The target was a HIT domain-containing protein.

Target sequence: MTQLTMTQLSDTCPLCREAGGAIVWKNQQMRVIAVDEPAHPGFTRVIWQEHIAEMTQLPPQARNDFMEAVWLVEQVQRQILKPHKINLAQFGNMVPHLHWHIIPRWTDDSHFPDAIWAAPPARTPEQTAAWARRKADIHAQLPQYWAELQKTLQCNNIGITPGP

Starting minibinder sequence: NKDVKVTAKRAKVDGKNYVVLTVKYKGETYLIAAELDEKDGSANYPAIIGDLTFTITPDMDLIVKDNDDNKEYIIDLLSLLQ

All structures and binding effects described here were computed, not measured.

The first step, I48P, gave a predicted gain. In this binder loop, Ile48 had made no lasting contact with the target, and Pro48 only grazed target Gln154. The neighbouring binder Ile49, however, now rested against target Trp25. Proline restricts the backbone, so it may have helped by shaping the loop. This became the best design so far.

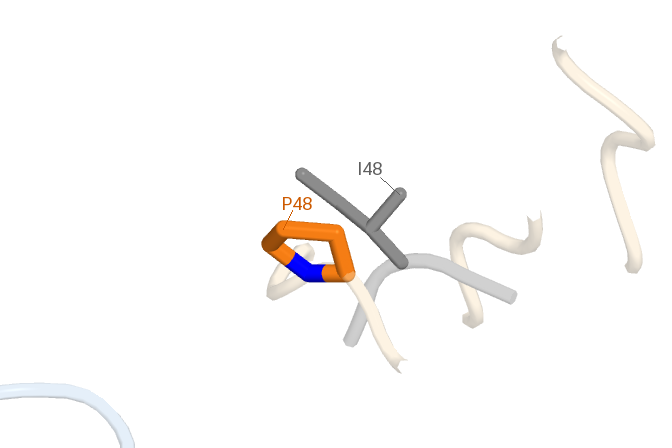
The I48P site, with no target residue near enough to draw; close-ups show old side chains in gray, new ones in orange and target residues in blue. Only one of the repeated predictions is pictured each time, with dashes for its possible hydrogen bonds; the description keeps to bonds found in a majority of the models.

A33T+Y45P left predicted binding essentially unchanged and was not kept. On the binder's third strand, Ala33 had lain against Trp146 and Ala147 of the target helix, with a backbone hydrogen bond to Gln150. Thr33 met target Pro143 and Ala147 instead. On the fourth strand, Pro45 gave up the tyrosine's hydrogen bond to target Gln150, while binder Leu31 gained contact with target Val24. Losses and gains may have balanced.

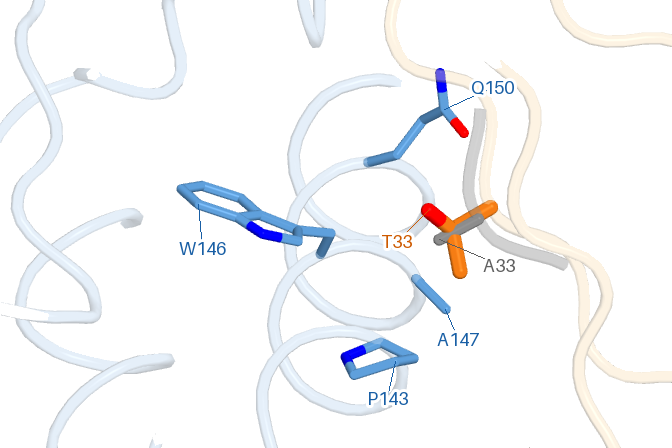
A33T beside target Pro143, Trp146, Ala147 and Gln150.

With E28Q, the design ranked about level with the best design so far, which stayed in place. Glu28, on the binder's third strand, had touched target Ile23 and formed a salt bridge with target Lys26. Neutral glutamine retained only the Ile23 contact, suggesting that the charge pair contributed little.

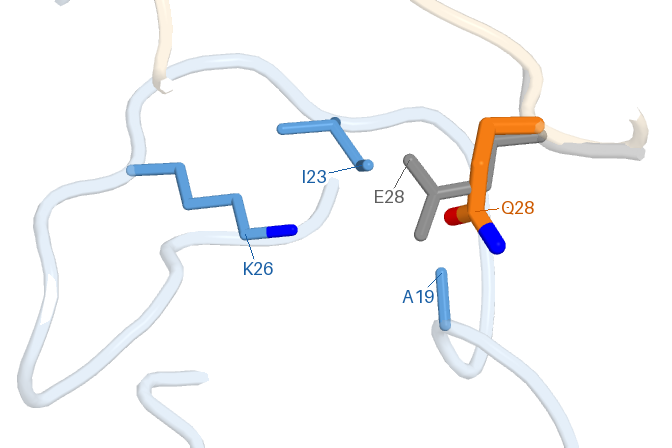
E28Q with target Ala19, Ile23 and Lys26.

The predicted effect of D14K+I49A was neutral, and the pair was dropped. Both sites lay in binder loops. Asp14 had brushed target Gln144, and Lys14 remained similarly peripheral, near target Ile80, Gln141 and Gln144. The short Ala49 lost the isoleucine's contact with target Trp25 and only skimmed target Lys26. The Trp25 contact was therefore unlikely to explain the first step's gain by itself.

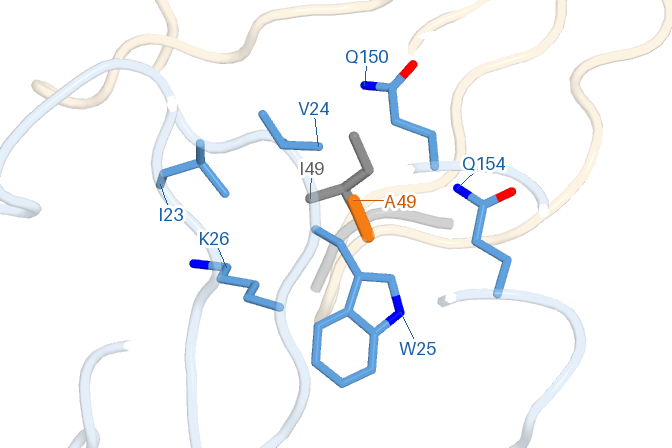
I49A near target Ile23, Val24, Trp25, Lys26, Gln150 and Gln154.

L31N made the design less likely to bind, by the model, and was discarded. Leu31, on the binder's third strand, had paired its backbone with target Ile23, leaned on target Trp146 and made a backbone hydrogen bond to target Gln150. Asn31 preserved only the Ile23 pairing, and binder Ala33 also lost its bond to Gln150. A polar amide probably suited the indole ring of Trp146 poorly, loosening the strand's hold on the helix.

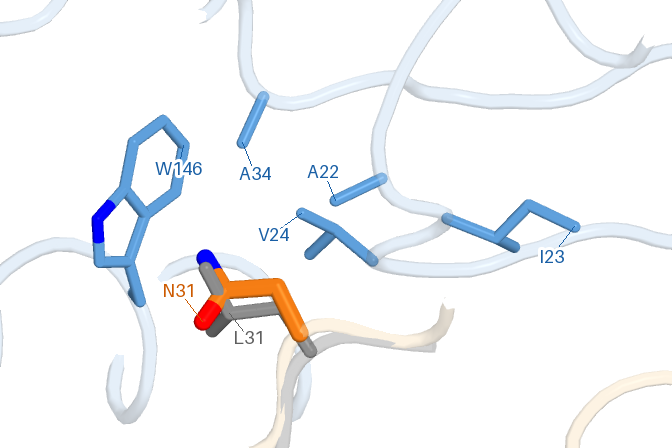
L31N among target Ala22, Ile23, Val24, Ala34 and Trp146.

D14W+L31V produced neither a predicted gain nor a loss and was set aside. Despite its size, Trp14 in the binder loop only brushed target Gln141 and Gln144. Val31 retained the leucine's backbone bonds and Trp146 contact, and added target Ala22 and Val24. Binder Val20 also reached target Trp146, and binder Ala33 reached target Pro143. Comparison with asparagine suggested that nonpolar character mattered more at position 31 than length.

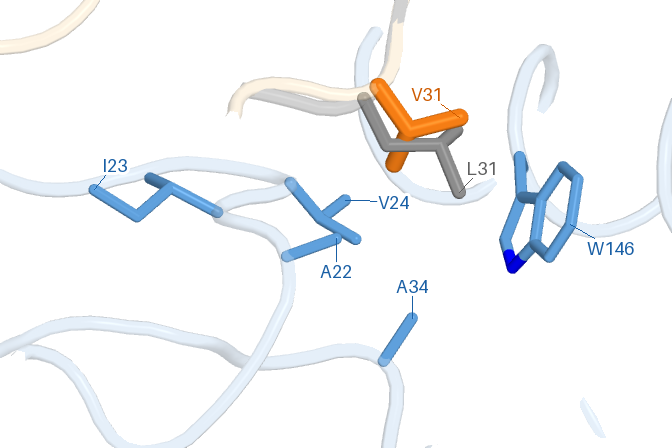
L31V among target Ala22, Ile23, Val24, Ala34 and Trp146.

The next step, T53I, made no appreciable difference to predicted binding and was not retained. Neither threonine nor isoleucine at this site on the binder's fifth strand engaged the target consistently, so the added hydrophobic surface apparently had no partner there.

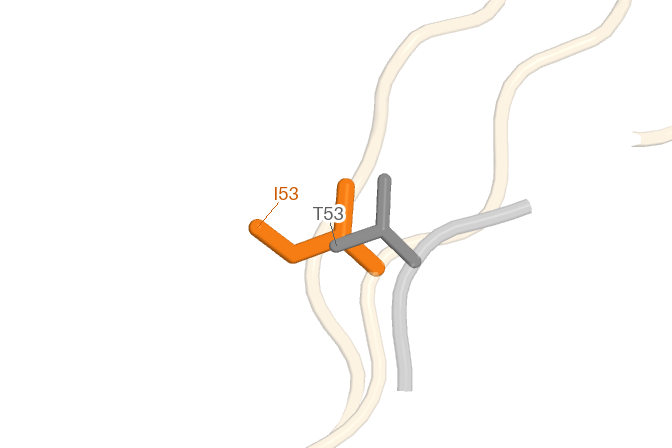
The T53I site, with no target residue close enough to draw.

A11V+A47V brought a predicted loss and was rejected. On the binder's first strand, Val11 touched target Pro143 just as alanine had. In the loop, Ala47 had lacked a persistent contact, and Val47 only grazed target Gln154. Binder Tyr45 gained contact with Gln154 and a hydrogen bond to its backbone, while binder Ile49 left target Trp25. These contacts did not clearly explain the loss, and neither substitution was tested alone.

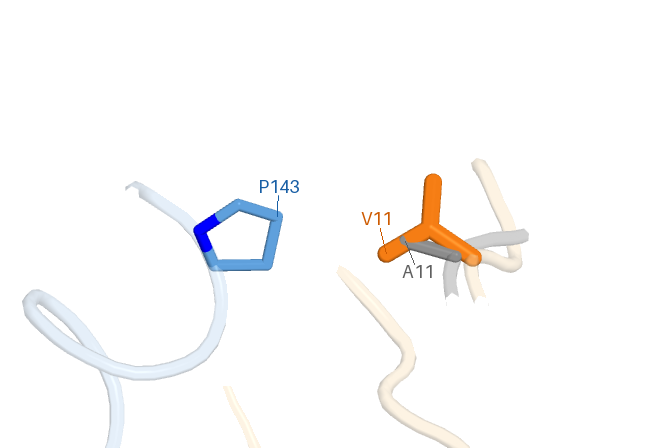
A11V next to target Pro143.

By the model, V13N+I49M was about as likely to bind as the best design so far and did not replace it. Val13, on the binder's first strand, had touched target Gln141 and Gln144, whereas Asn13 touched only Gln141. The flexible Met49 maintained the loop's contact with target Trp25 and added Val24, and binder Leu31 picked up target Ala22. Both sites seemed tolerant, although opposing effects could have cancelled.

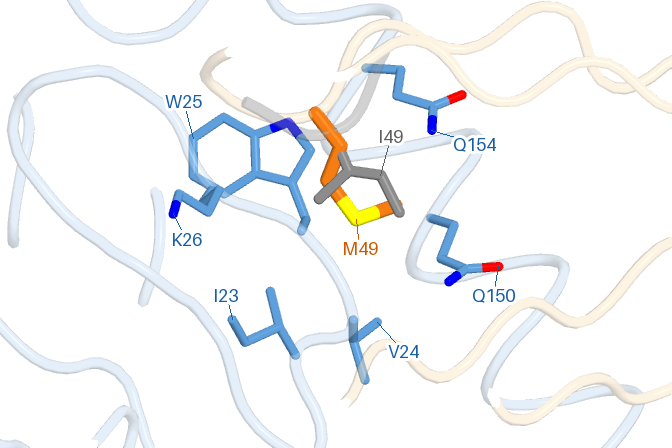
I49M near target Ile23, Val24, Trp25, Lys26, Gln150 and Gln154.

For Y18Q+A33F, the predicted effect was strongly negative, and the pair was discarded. Tyr18, on the binder's second strand, had covered Pro143, Gln144 and Ala147 of the target helix, and Gln18 held none of them. Phe33 still met target Trp146 and Ala147 and touched Gln150, but the backbone hydrogen bond to Gln150 disappeared. Binder Leu31 gained target Ala22. Removing the ring at 18, crowding position 33, or both could have been responsible.

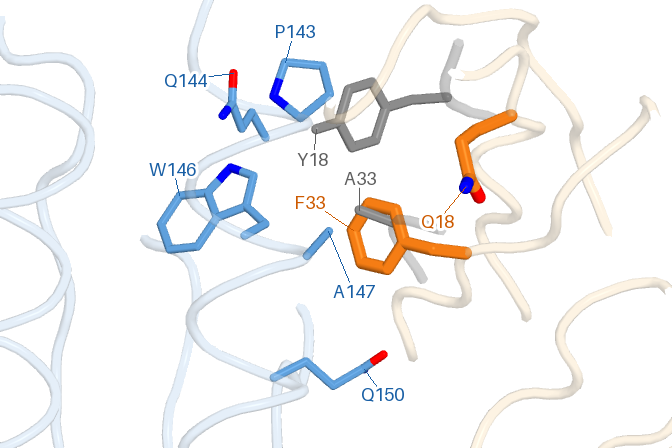
Y18Q+A33F with target Pro143, Gln144, Trp146, Ala147 and Gln150.

Y18F ranked roughly even with the best design so far and was not adopted. Binder Phe18 covered the same target residues as tyrosine: Pro143, Gln144 and Ala147. The hydroxyl group thus appeared dispensable, with the flat ring supplying the contact against the helix.

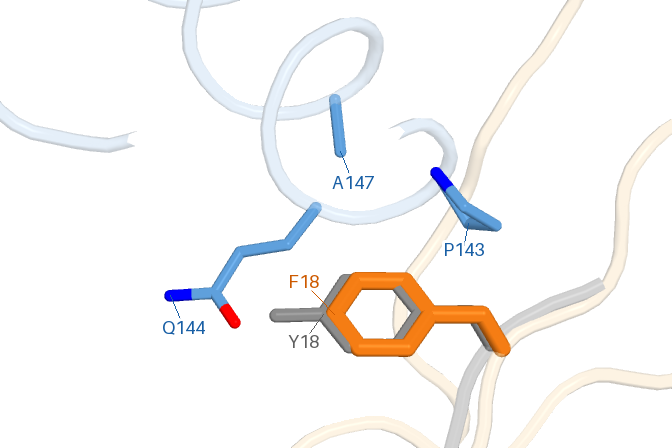
Y18F against target Pro143, Gln144 and Ala147.

L31I+I32R had a positive predicted effect. On the binder's third strand, Ile31 kept the leucine's backbone bonds and Trp146 contact and added target Ala22. Ile32 had merely brushed target Gln150, whereas Arg32 hydrogen-bonded to the backbone of target Ile23 and Val24. Binder Val20 gained target Trp146 and binder Ala33 gained target Pro143, while binder Thr29 and Ile49 lost contact with target Ala22 and Trp25, respectively.

Arginine's guanidinium group is well suited to donating hydrogen bonds to backbone carbonyls, but this step could not divide the credit between the substitutions. Both were carried forward with I48P as the best design so far.

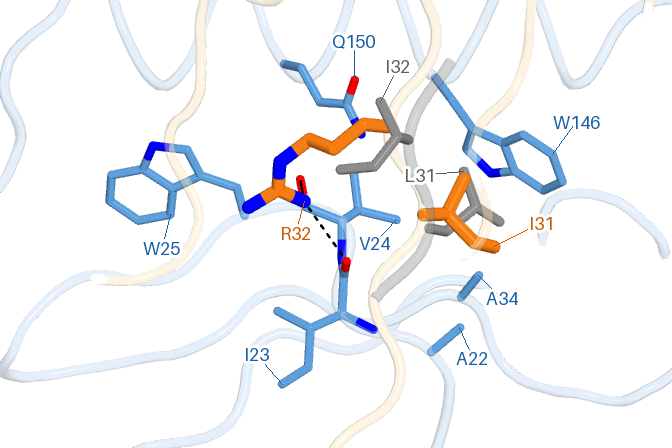
L31I+I32R with target Ala22, Ile23, Val24, Trp25, Ala34, Trp146 and Gln150.

E28W+A47H yielded no clear predicted change and was not kept. On the binder's third strand, Trp28 gave up the salt bridge to target Lys26 and spread across target Ala19, Ile23 and Arg31. In the loop, His47 pressed against target Gln150 and Gln154, which alanine had only skimmed. Binder Glu38 gained a salt bridge with target Lys151, and binder Thr29 regained target Ala22. However, binder Arg32 traded its bonds to the target backbone for one to Gln150, and binder Ala33 left target Pro143. The new contacts may simply have offset the lost ones.

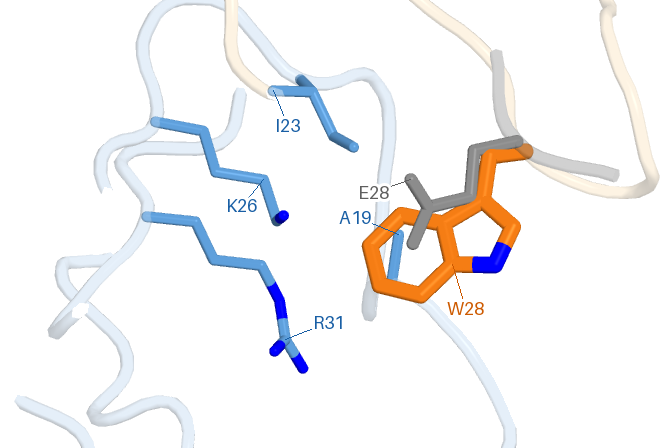
E28W with target Ala19, Ile23, Lys26 and Arg31.

A33Q caused a large predicted loss and was rejected. Binder Ala33 had nestled among target Pro143, Trp146 and Ala147, its backbone bonded to Gln150. With glutamine, the model could not place the binder reliably, so no new contacts could be described. A long polar side chain probably did not fit this tight, largely nonpolar site, where the smaller threonine had been tolerated in an earlier pair.

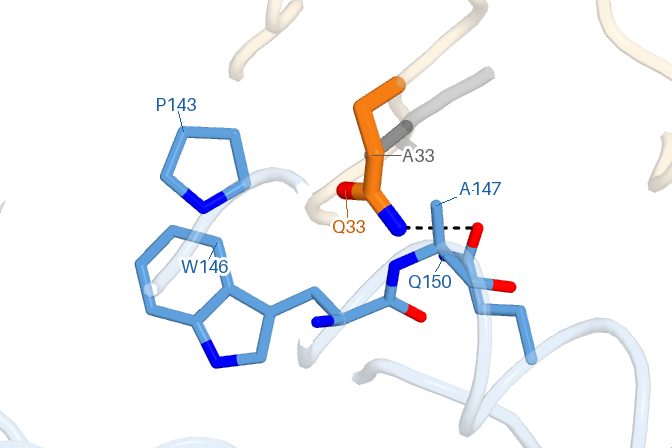
A33Q beside target Pro143, Trp146, Ala147 and Gln150.

With R32K, the design ranked lower, so arginine stayed. Binder Lys32 lost the hydrogen bonds to the backbone of target Ile23 and Val24 and only grazed Gln150. Binder Pro46 also left target Lys151, although binder Thr29, Ala47 and Ile49 gained contact with target Ala22, Gln154 and Val24, respectively. Since both side chains are positive, arginine's advantage probably lay in its reach and hydrogen-bonding geometry.

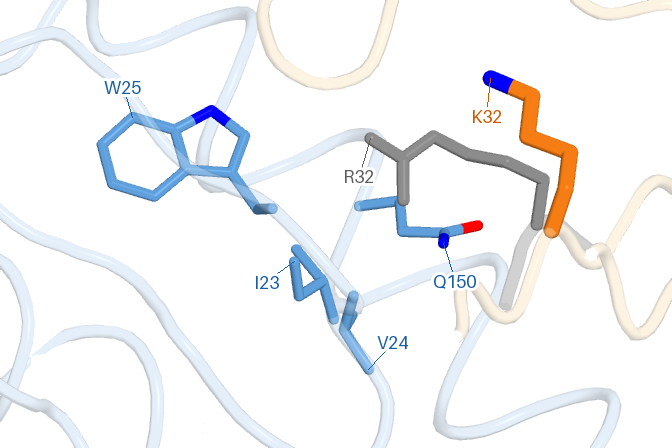
R32K near target Ile23, Val24, Trp25 and Gln150.

The best design overall carried L31I+I32R+I48P. It ranked higher than the starting design, and its interface was predicted with confidence.

Final minibinder sequence: NKDVKVTAKRAKVDGKNYVVLTVKYKGETYIRAAELDEKDGSANYPAPIGDLTFTITPDMDLIVKDNDDNKEYIIDLLSLLQ

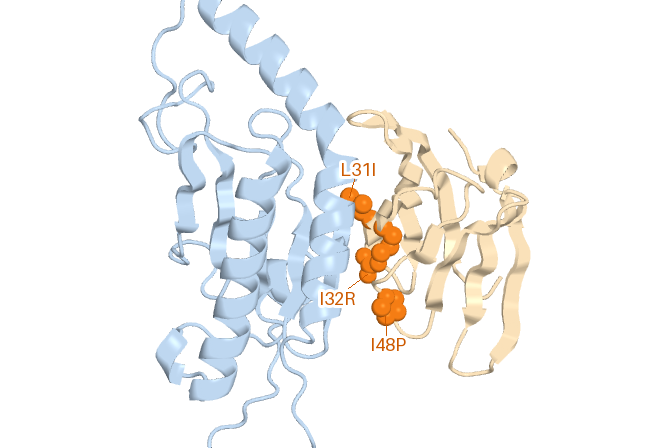
The final complex, with the target in pale blue, the binder in pale orange and the side chains that differ from the start as orange spheres.

The predictions favored a binder that gripped both the target strand around Ile23 and the helix face formed by Pro143, Trp146, Ala147 and Gln150. The binder's third strand joined the two, with positions 29 and 31 pairing with the Ile23 backbone and positions 31 and 33 bonding through their backbones to Gln150. The preferred side chains were aliphatic at 31 (isoleucine, leucine or valine), arginine rather than lysine at 32, and small at 33.

Elsewhere on the binder, either tyrosine or phenylalanine at 18 covered the target helix, supported by nonpolar Ala11, Val13 and Val20. Proline was favored at 48, possibly for its effect on loop shape. Positions 14, 28, 49 and 53 tolerated the substitutions tried, and the salt bridge to target Lys26 appeared optional.

The predictions argued against asparagine at binder position 31 and especially glutamine at 33. They also disfavored Y18Q+A33F strongly and A11V+A47V less severely, though only as pairs. Added contacts alone were no assurance of a predicted gain.